Researcher: This site on an MmcQ/YjbR family DNA-binding protein from Pandoraea mixes acidic, basic and hydrophobic side chains with exposed loop backbone. How can one antibody Fv satisfy them all?

The target is: MPSTISNSLLWIFEPLENDETFIPRKMFGADVAYVHGEQCLAVIDRDAPWDGLLVCTSREHHASLMGEMPVLRPHPVLGKWLYLPQSEAEFESVARHLTARVLAGDPRIGVEPKPRKPRKPRQPGK

The starting Fv, numbered sequentially along each chain, is: VH: QVQLQESGPGLVKPSETLSLTCTVSGGSNDLVFWSWVRQPPGKGLEWIGYIYEDGRARYNPSLKSRLTISVDMSKSQFSLTLSSATAADTAVYYCARTQQGRRARLIDYWGQGTLVTVSS VL: DIVMTQSPLSLPVTPGEPASISCRSSQSLLYANGNSYLAWYLQKPGQSPQLLIYLASNRASGVPDRFSGSGSGTDFTLKISRVEAEDVGVYYCMQTLRSPYTFGQGTRLEIK

This is the structural model for those sequences.
């Protein structure tokens, strides 16, 4: 079995781990945080622009969020979401602020997840 | 349609471990927790705990020291063990599905329940 | 723990009359998204509980419109506009804002 790729940014989710509604999921090289049934944050530890924190949001909230945290910018590929590059000098402090906003239920953060297909049963004896 | 069925011994001796399994059939949803609830005869409902498919569980603090909930994804099953059983653990035990969606956080499916009696 | 308190605990009703059940929580069930995480269940004699109302006021699929829920924060009410014989059983409110999830004591509805 291939080794699990470690995500060096999982520490960002540590404040969320005591929230009962927190569900972490691994998705295509990213780790995603769900809180209160919404997809809120993703952390990715690859090459730019996939190196840092994604804020799951909608365009209507961009001006407000970027006004509060000027280092955030629309992600160059997932433009509805905001992006905090790991290279930012303020990376840790802004990431901690974002997890605090998520824990407070900030309505600007979180998108409804798409339904996933029903999980298939595993083969017997495997 | 999701169906839940409890199984396990109906009689447990004091000080022994109460053990139950819930078998899940039918479709599943991404953001559900698999839950246990109990009801002593003639009394109200008590939430025991839940588990998510990745093994993260939460327990009622009143039972936490004796309680383990586990999940076996390959069998579509989750289970309950409650060690050091006493007569106070006599109850109908329900397995249940808890939705954790933004628009609904609730138990939407219940098993039929199984009575476990703790007695000599 | 969030304590849920129901009243009355026993509710005898003449068929065709309305019924009202109160549920109060020791802490607000209101979340930042505007929802109150309060559900109502009916447990008919010899059966598992069944969902009636979720998020304080939404009827579950298949629940007759004579059932309605209202309230927000800490005070909630379940109303049955005209009680029928099939409504006999124990009604529970339940909060799902924070674990441990907790139920009210139950309200036994009986037909006179």
């Amino acid at each position: 079995m291939p080794s699990t790729i470690s995500n060096s940014l999982l520490w960002i989710f540590e404040p969320l781990e005591n929230d009962e509604t927190f569900i972490p999921r691994k998705m295509f090289g990213a780790d995603v945080a769900y809180v209160h049934g919404e997809q809120c944050l993703a952390v990715i530890d690859r090459d730019a622009p996939w190196d840092g924190l994604l804020v799951c949001t909608s365009r209507e909230h961009h001006a407000s969020l970027m006004g509060e945290m000027p280092v955030l910018r629309p992600h160059p590929v997932l433009g509805k979401w905001l992006y905090l590059p790991q290279s930012e000098a303020e990376f840790e402090s802004v990431a901690r602020h974002l997890t605090a906003r998520v824990l407070a239920g900030d309505p600007r953060i979180g998108v409804e997840p798409k339904p996933r297909k029903p999980r298939k049963p595993r083969q017997p004896g495997k | 349609q999701v169906q839940l069925q409890e199984s396990g011994p109906g009689l447990v001796k004091p000080s022994e471990t109460l053990s139950l399994t819930c078998t899940v059939s039918g479709g599943s949803n991404d953001l559900v927790f698999w839950s246990w609830v109990r009801q002593p005869p003639g009394k109200g409902l008590e939430w025991i705990g839940y588990i998510y498919e990745d093994g993260r569980a939460r327990y009622n603090p009143s039972l936490k020291s004796r309680l383990t909930i586990s999940v076996d994804m390959s069998k579509s099953q989750f289970s309950l063990t409650l060690s050091s059983a006493t007569a106070a653990d006599t109850a109908v035990y329900y397995c249940a599905r808890t939705q954790q969606g933004r628009r609904a956080r609730l138990i939407d499916y219940w098993g039929q329940g199984t009575l476990v009696t703790v007695s000599s | 723990d969030i304590v849920m308190t129901q009243s009355p605990l026993s509710l005898p009703v003449t068929p065709g009359e309305p019924a009202s059940i109160s549920c109060r929580s020791s802490q607000s069930l209101l979340y930042a998204n505007g929802n109150s995480y309060l559900a109502w269940y009916l447990q008919k004699p010899g059966q598992s509980p069944q969902l009636l109302i979720y998020l304080a006021s939404n009827r579950a699929s298949g629940v007759p419109d004579r059932f309605s829920g209202s309230g927000s924060g800490t005070d909630f009410t379940l109303k049955i506009s005209r009680v029928e014989a099939e409504d006999v059983g124990v009604y529970y409110c339940m909060q799902t804002l924070r674990s441990p999830y907790t139920f009210g004591q139950g309200t036994r509805l009986e037909i006179k």

Modeller: Every structure and binding change here is a computed prediction, not a measurement.

Researcher: With tyrosine in place of heavy Arg56, would binding get stronger?

Modeller: No, it is predicted to weaken. This CDR-H2 arginine hydrogen-bonds to the backbone of target Phe22. Tyrosine may lose that bond, though the variant cannot be placed reliably.

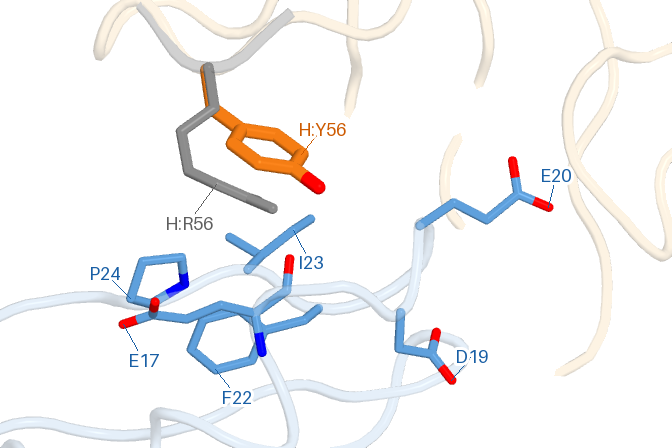
Tyrosine (orange) in place of heavy Arg56 (gray), overlaid on the earlier pose near target Phe22 and Ile23 (blue). Only one of the repeated predictions is pictured each time, with dashes for its possible hydrogen bonds; the description keeps to bonds found in a majority of the models.

Researcher: What's the likely effect of phenylalanine in place of light Tyr31?

Modeller: Likely a gain in binding, making this the current lead. The CDR-L1 ring still rests against target His36 and now also meets Gly105. Shedding the hydroxyl probably allows a closer fit.

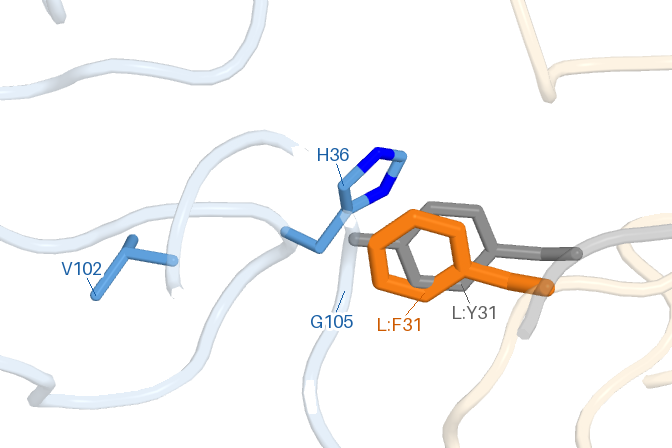
Phenylalanine in place of light Tyr31, near target His36 and Gly105.

Researcher: What's the verdict on lysine in place of heavy Arg56, leucine in place of heavy Gly101 and tyrosine in place of light Arg98?

Modeller: Unfavorable: much weaker predicted binding, with no dependable pose. Heavy Gly101 and light Arg98 only graze the target. Lysine may not reproduce arginine's bond to target Phe22, but no replacement is isolated.

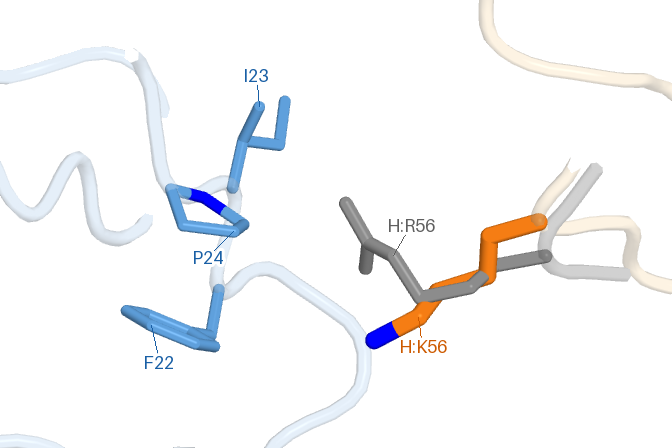
Lysine in place of heavy Arg56, near target Phe22, Ile23 and Pro24.

Researcher: Is arginine in place of heavy Tyr52, with phenylalanine in place of heavy Arg56, a predicted improvement?

Modeller: No, a large step backward. The new contacts are uncertain, but the pair removes both a ring lying against target Ile23 and a hydrogen-bond donor to target Phe22.

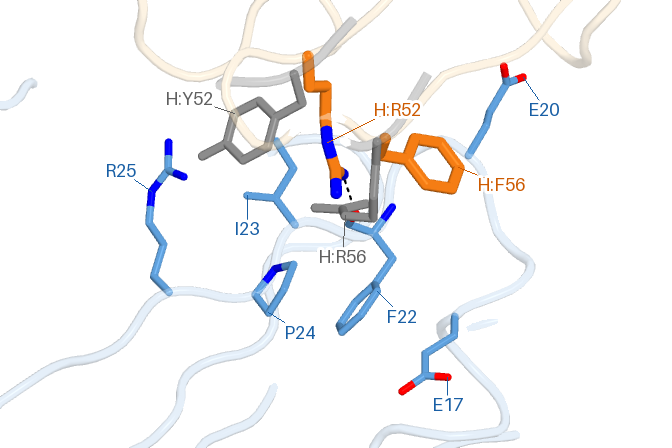
Arginine in place of heavy Tyr52 and phenylalanine in place of heavy Arg56, near target Phe22 and Ile23.

Researcher: How do tyrosine in place of heavy Gly101, threonine in place of heavy Arg102 and asparagine in place of light Ser99 alter the interaction?

Modeller: It is predicted to be greatly diminished, and the pose is unresolved. The two CDR-H3 residues make little contact in the current lead, whereas light Ser99 hydrogen-bonds to target Glu20. Disturbing that is one possible cause.

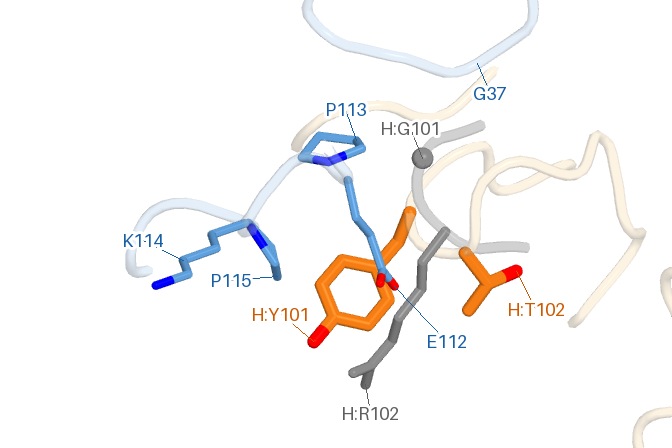
Tyrosine in place of heavy Gly101 and threonine in place of heavy Arg102, near target Gly37 and Glu112.

Researcher: Would glutamate in place of heavy Leu31 strengthen binding?

Modeller: No, it is predicted to weaken sharply. This CDR-H1 leucine nestles against target Ile23, Arg25 and Tyr34. No trustworthy pose emerges, but burying a carboxylate there probably costs more than the nearby arginine repays.

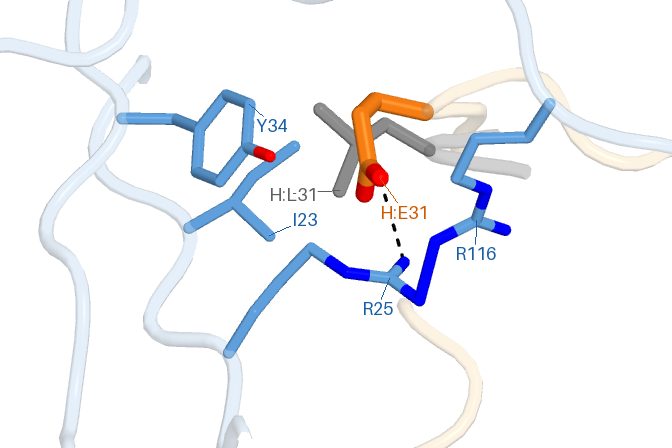
Glutamate in place of heavy Leu31, near target Ile23, Arg25 and Tyr34.

Researcher: What should we expect from serine in place of heavy Asn29 and isoleucine in place of light Arg98?

Modeller: Likely a loss in binding. Heavy Asn29 brushes target Arg25, Arg116 and Arg119, and light Arg98 skims target Glu20. With the new pose uncertain, such faint contacts don't explain it.

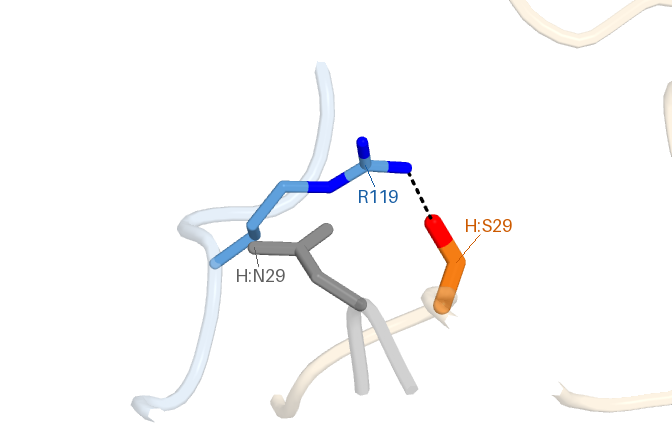
Serine in place of heavy Asn29, near target Arg119.

Researcher: What's the verdict on methionine in place of both light Phe31 and light Leu97, plus leucine in place of light Tyr101?

Modeller: Unfavorable: far weaker modelled binding, without a settled pose. The two CDR-L3 residues only graze target Glu20. Losing the ring against target His36 and Gly105 may matter, though the effects cannot be separated.

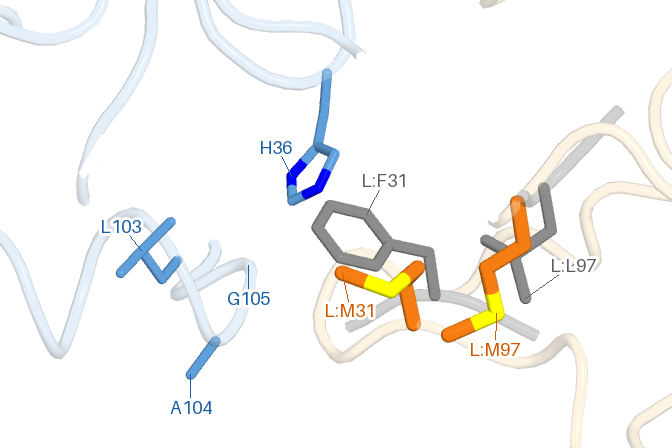
Methionines in place of light Phe31 and Leu97, near target His36 and Gly105.

Researcher: Is arginine in place of heavy Gly101, with asparagine in place of light Ser36, predicted to beat the current lead?

Modeller: Yes, an improvement, and both carry forward. Where glycine hardly reaches target Gly37, arginine forms a salt bridge with target Glu112, lies against Pro113 and hydrogen-bonds to its backbone. Light position 36 has no steady contact either way, yet may contribute. The pose also shifts, bringing heavy Leu31, Glu53 and Gln100 to target Pro113, Arg25 and Gly37, respectively.

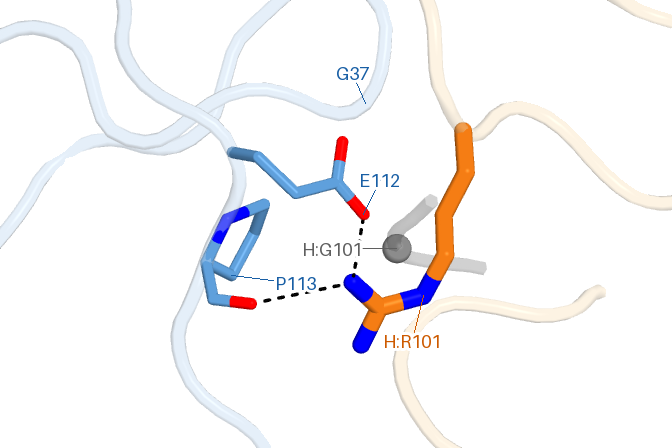
Arginine in place of heavy Gly101, near target Gly37, Glu112 and Pro113.

Researcher: How do phenylalanine in place of heavy Arg105 and valine in place of light Phe31 change the interaction?

Modeller: The computed interaction is greatly diminished, its geometry unclear. Phenylalanine cannot keep arginine's salt bridge to target Glu20, and valine may be too short to cover target His36.

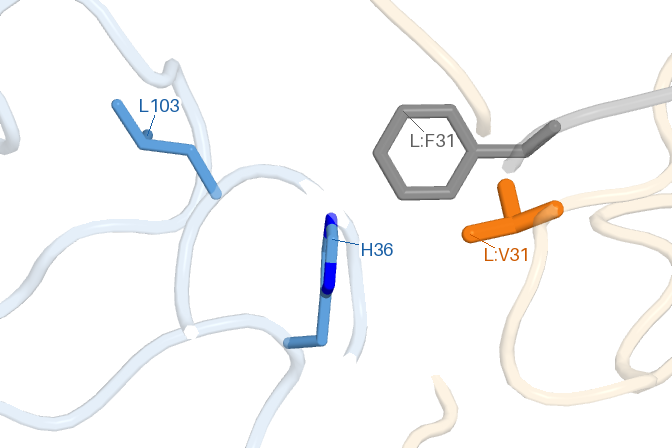
Valine in place of light Phe31, near target His36 and Leu103.

Researcher: If the heavy chain carried aspartate in place of Glu53, asparagine in place of Arg102 and lysine in place of Ala104, would binding strengthen?

Modeller: Yes, it is predicted to get much stronger, and this becomes the current lead. Heavy Arg102 merely skims target Gly37 and Glu112. Asparagine bonds backbone to backbone with the former and hydrogen-bonds to the latter, suggesting that a compact polar residue fits better. Neither the aspartate nor the lysine makes steady contact.

The pose shifts too. Heavy positions 53 and 101 lose their salt bridges, while heavy Arg58 gains one with target Glu20 and bonds to target Asn18's backbone. Heavy Tyr52 switches its hydrogen bond from target Arg25 to Glu20's backbone. The credit belongs to the set.

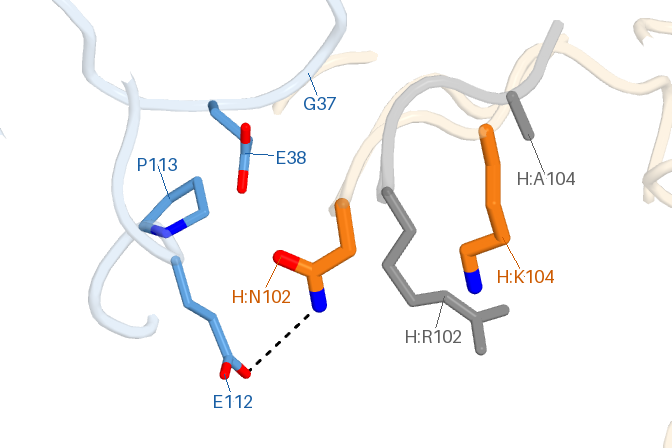
Asparagine in place of heavy Arg102 and lysine in place of heavy Ala104, near target Gly37 and Glu112.

Researcher: What's the likely effect of aspartate in place of heavy Gln99?

Modeller: Likely a large loss in binding. Neither residue steadily touches the target, yet heavy Arg58 loses its salt bridge to target Glu20, and heavy Arg101 its bond to target Pro113. The glutamine may support CDR-H3's shape.

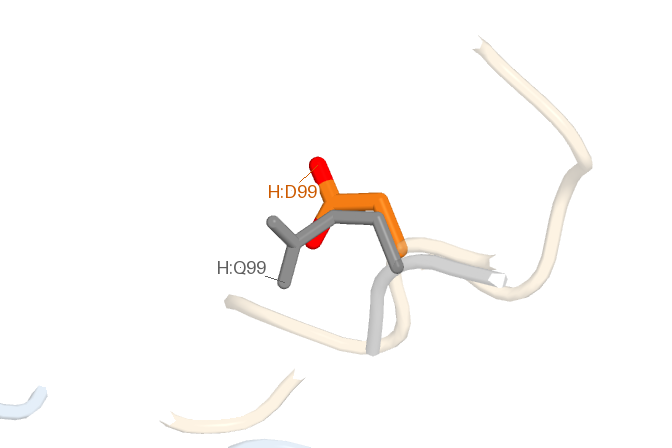
Aspartate in place of heavy Gln99, with no target residue close enough to draw.

Researcher: And the verdict on threonine in place of heavy Ala57 with histidine in place of heavy Arg103?

Modeller: Unfavorable: weaker predicted binding. Histidine keeps the backbone pairing with target His36, but trades the salt bridge with target Glu38 for a hydrogen bond and misses Pro107's backbone. Arginine's reach and charge probably suit this spot. Heavy position 57 stays out of steady contact, though neighbouring Arg58 loses its salt bridge.

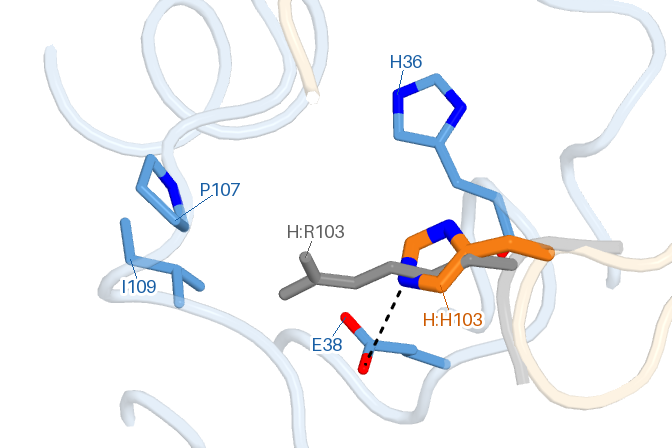
Histidine in place of heavy Arg103, near target His36, Glu38 and Pro107.

Researcher: Are leucine in place of heavy Ser28 and threonine in place of heavy Asn29 a predicted improvement?

Modeller: No, a step backward. Before and after, the first position just brushes target Arg116 and the second has no steady partner, so the contacts offer no explanation.

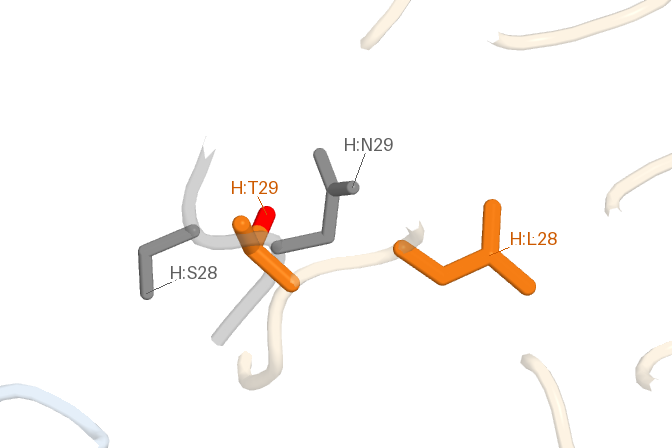
Leucine in place of heavy Ser28 and threonine in place of heavy Asn29, with the old binder overlaid on the new pose.

Researcher: How do glutamate in place of heavy Ser28 and glycine in place of heavy Gln100 alter the interaction?

Modeller: It is predicted to be greatly diminished. Glutamate, like serine, only grazes target Arg116, while glycine gives up glutamine's packing against target Thr21 and may loosen CDR-H3. Heavy Asn102 loses its bond to target Glu112 and heavy Arg58 its salt bridge. New contacts from heavy Phe33 and Tyr50 apparently don't compensate.

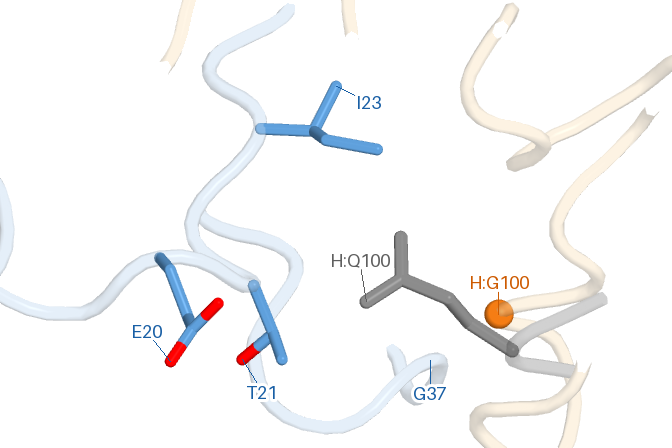
Glycine in place of heavy Gln100, near target Thr21 and Gly37.

Researcher: Would aspartate in place of heavy Tyr52 make binding stronger?

Modeller: No, it is expected to weaken. Tyrosine covers target Ile23 and bonds to Glu20's backbone. The short, charged aspartate does neither, which seems to outweigh a new salt bridge between heavy Asp54 and target Arg25.

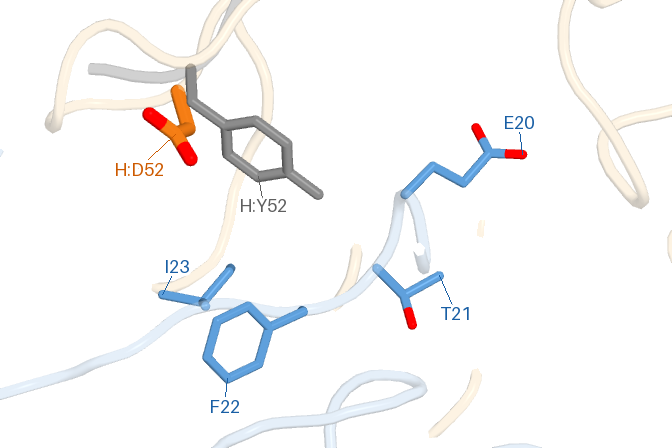
Aspartate in place of heavy Tyr52, near target Glu20 and Ile23.

Researcher: What's the likely effect of glycine in place of light Ala32?

Modeller: Likely a gain in binding, so it is kept. Alanine sits against target Gly105. Glycine barely reaches it, and light Asn33 takes over, perhaps because removing the methyl lets CDR-L1 settle differently.

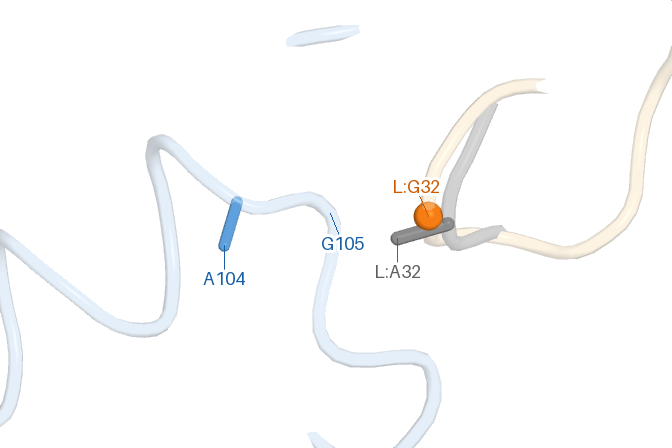
Glycine in place of light Ala32, near target Ala104 and Gly105.

Researcher: Which design is best overall?

Modeller: That round's design, predicted to bind far better than the start, with a confidently modelled interface. It carries heavy Asp53, Arg101, Asn102 and Lys104, and light Phe31, Gly32 and Asn36.

Its sequence is: VH: QVQLQESGPGLVKPSETLSLTCTVSGGSNDLVFWSWVRQPPGKGLEWIGYIYDDGRARYNPSLKSRLTISVDMSKSQFSLTLSSATAADTAVYYCARTQQRNRKRLIDYWGQGTLVTVSS VL: DIVMTQSPLSLPVTPGEPASISCRSSQSLLFGNGNNYLAWYLQKPGQSPQLLIYLASNRASGVPDRFSGSGSGTDFTLKISRVEAEDVGVYYCMQTLRSPYTFGQGTRLEIK

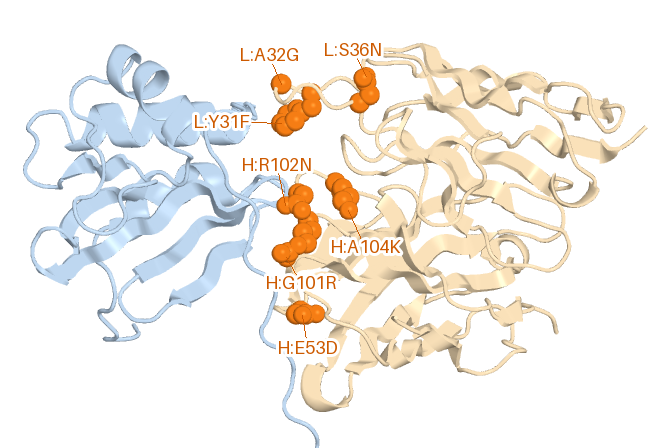
The final complex, target pale blue and binder pale orange, with side chains that differ from the start as orange spheres.

Researcher: What does this target want from a binder?

Modeller: The predictions favor hydrogen-bond donors for its acidic side chains and exposed backbone. Heavy Arg101, Asn102 and Arg103 engage target Pro113, Glu112 and Glu38, respectively, while heavy Arg56 and Arg58 reach the backbone of target Phe22 and Asn18. Heavy Tyr50, light Ser99 and light Tyr101 surround target Glu20, and acidic heavy Asp30 pairs with target Arg25 and Arg116.

For packing, they favor hydrophobic heavy Leu31 against target Tyr34, aromatic heavy Tyr52 against target Ile23, and light Phe31, followed by glycine, against target His36. They argue against acids at heavy positions 31, 52 and 99, against replacing heavy Arg56, and, less certainly, against losing the ring at light position 31 or the side chain of heavy Gln100.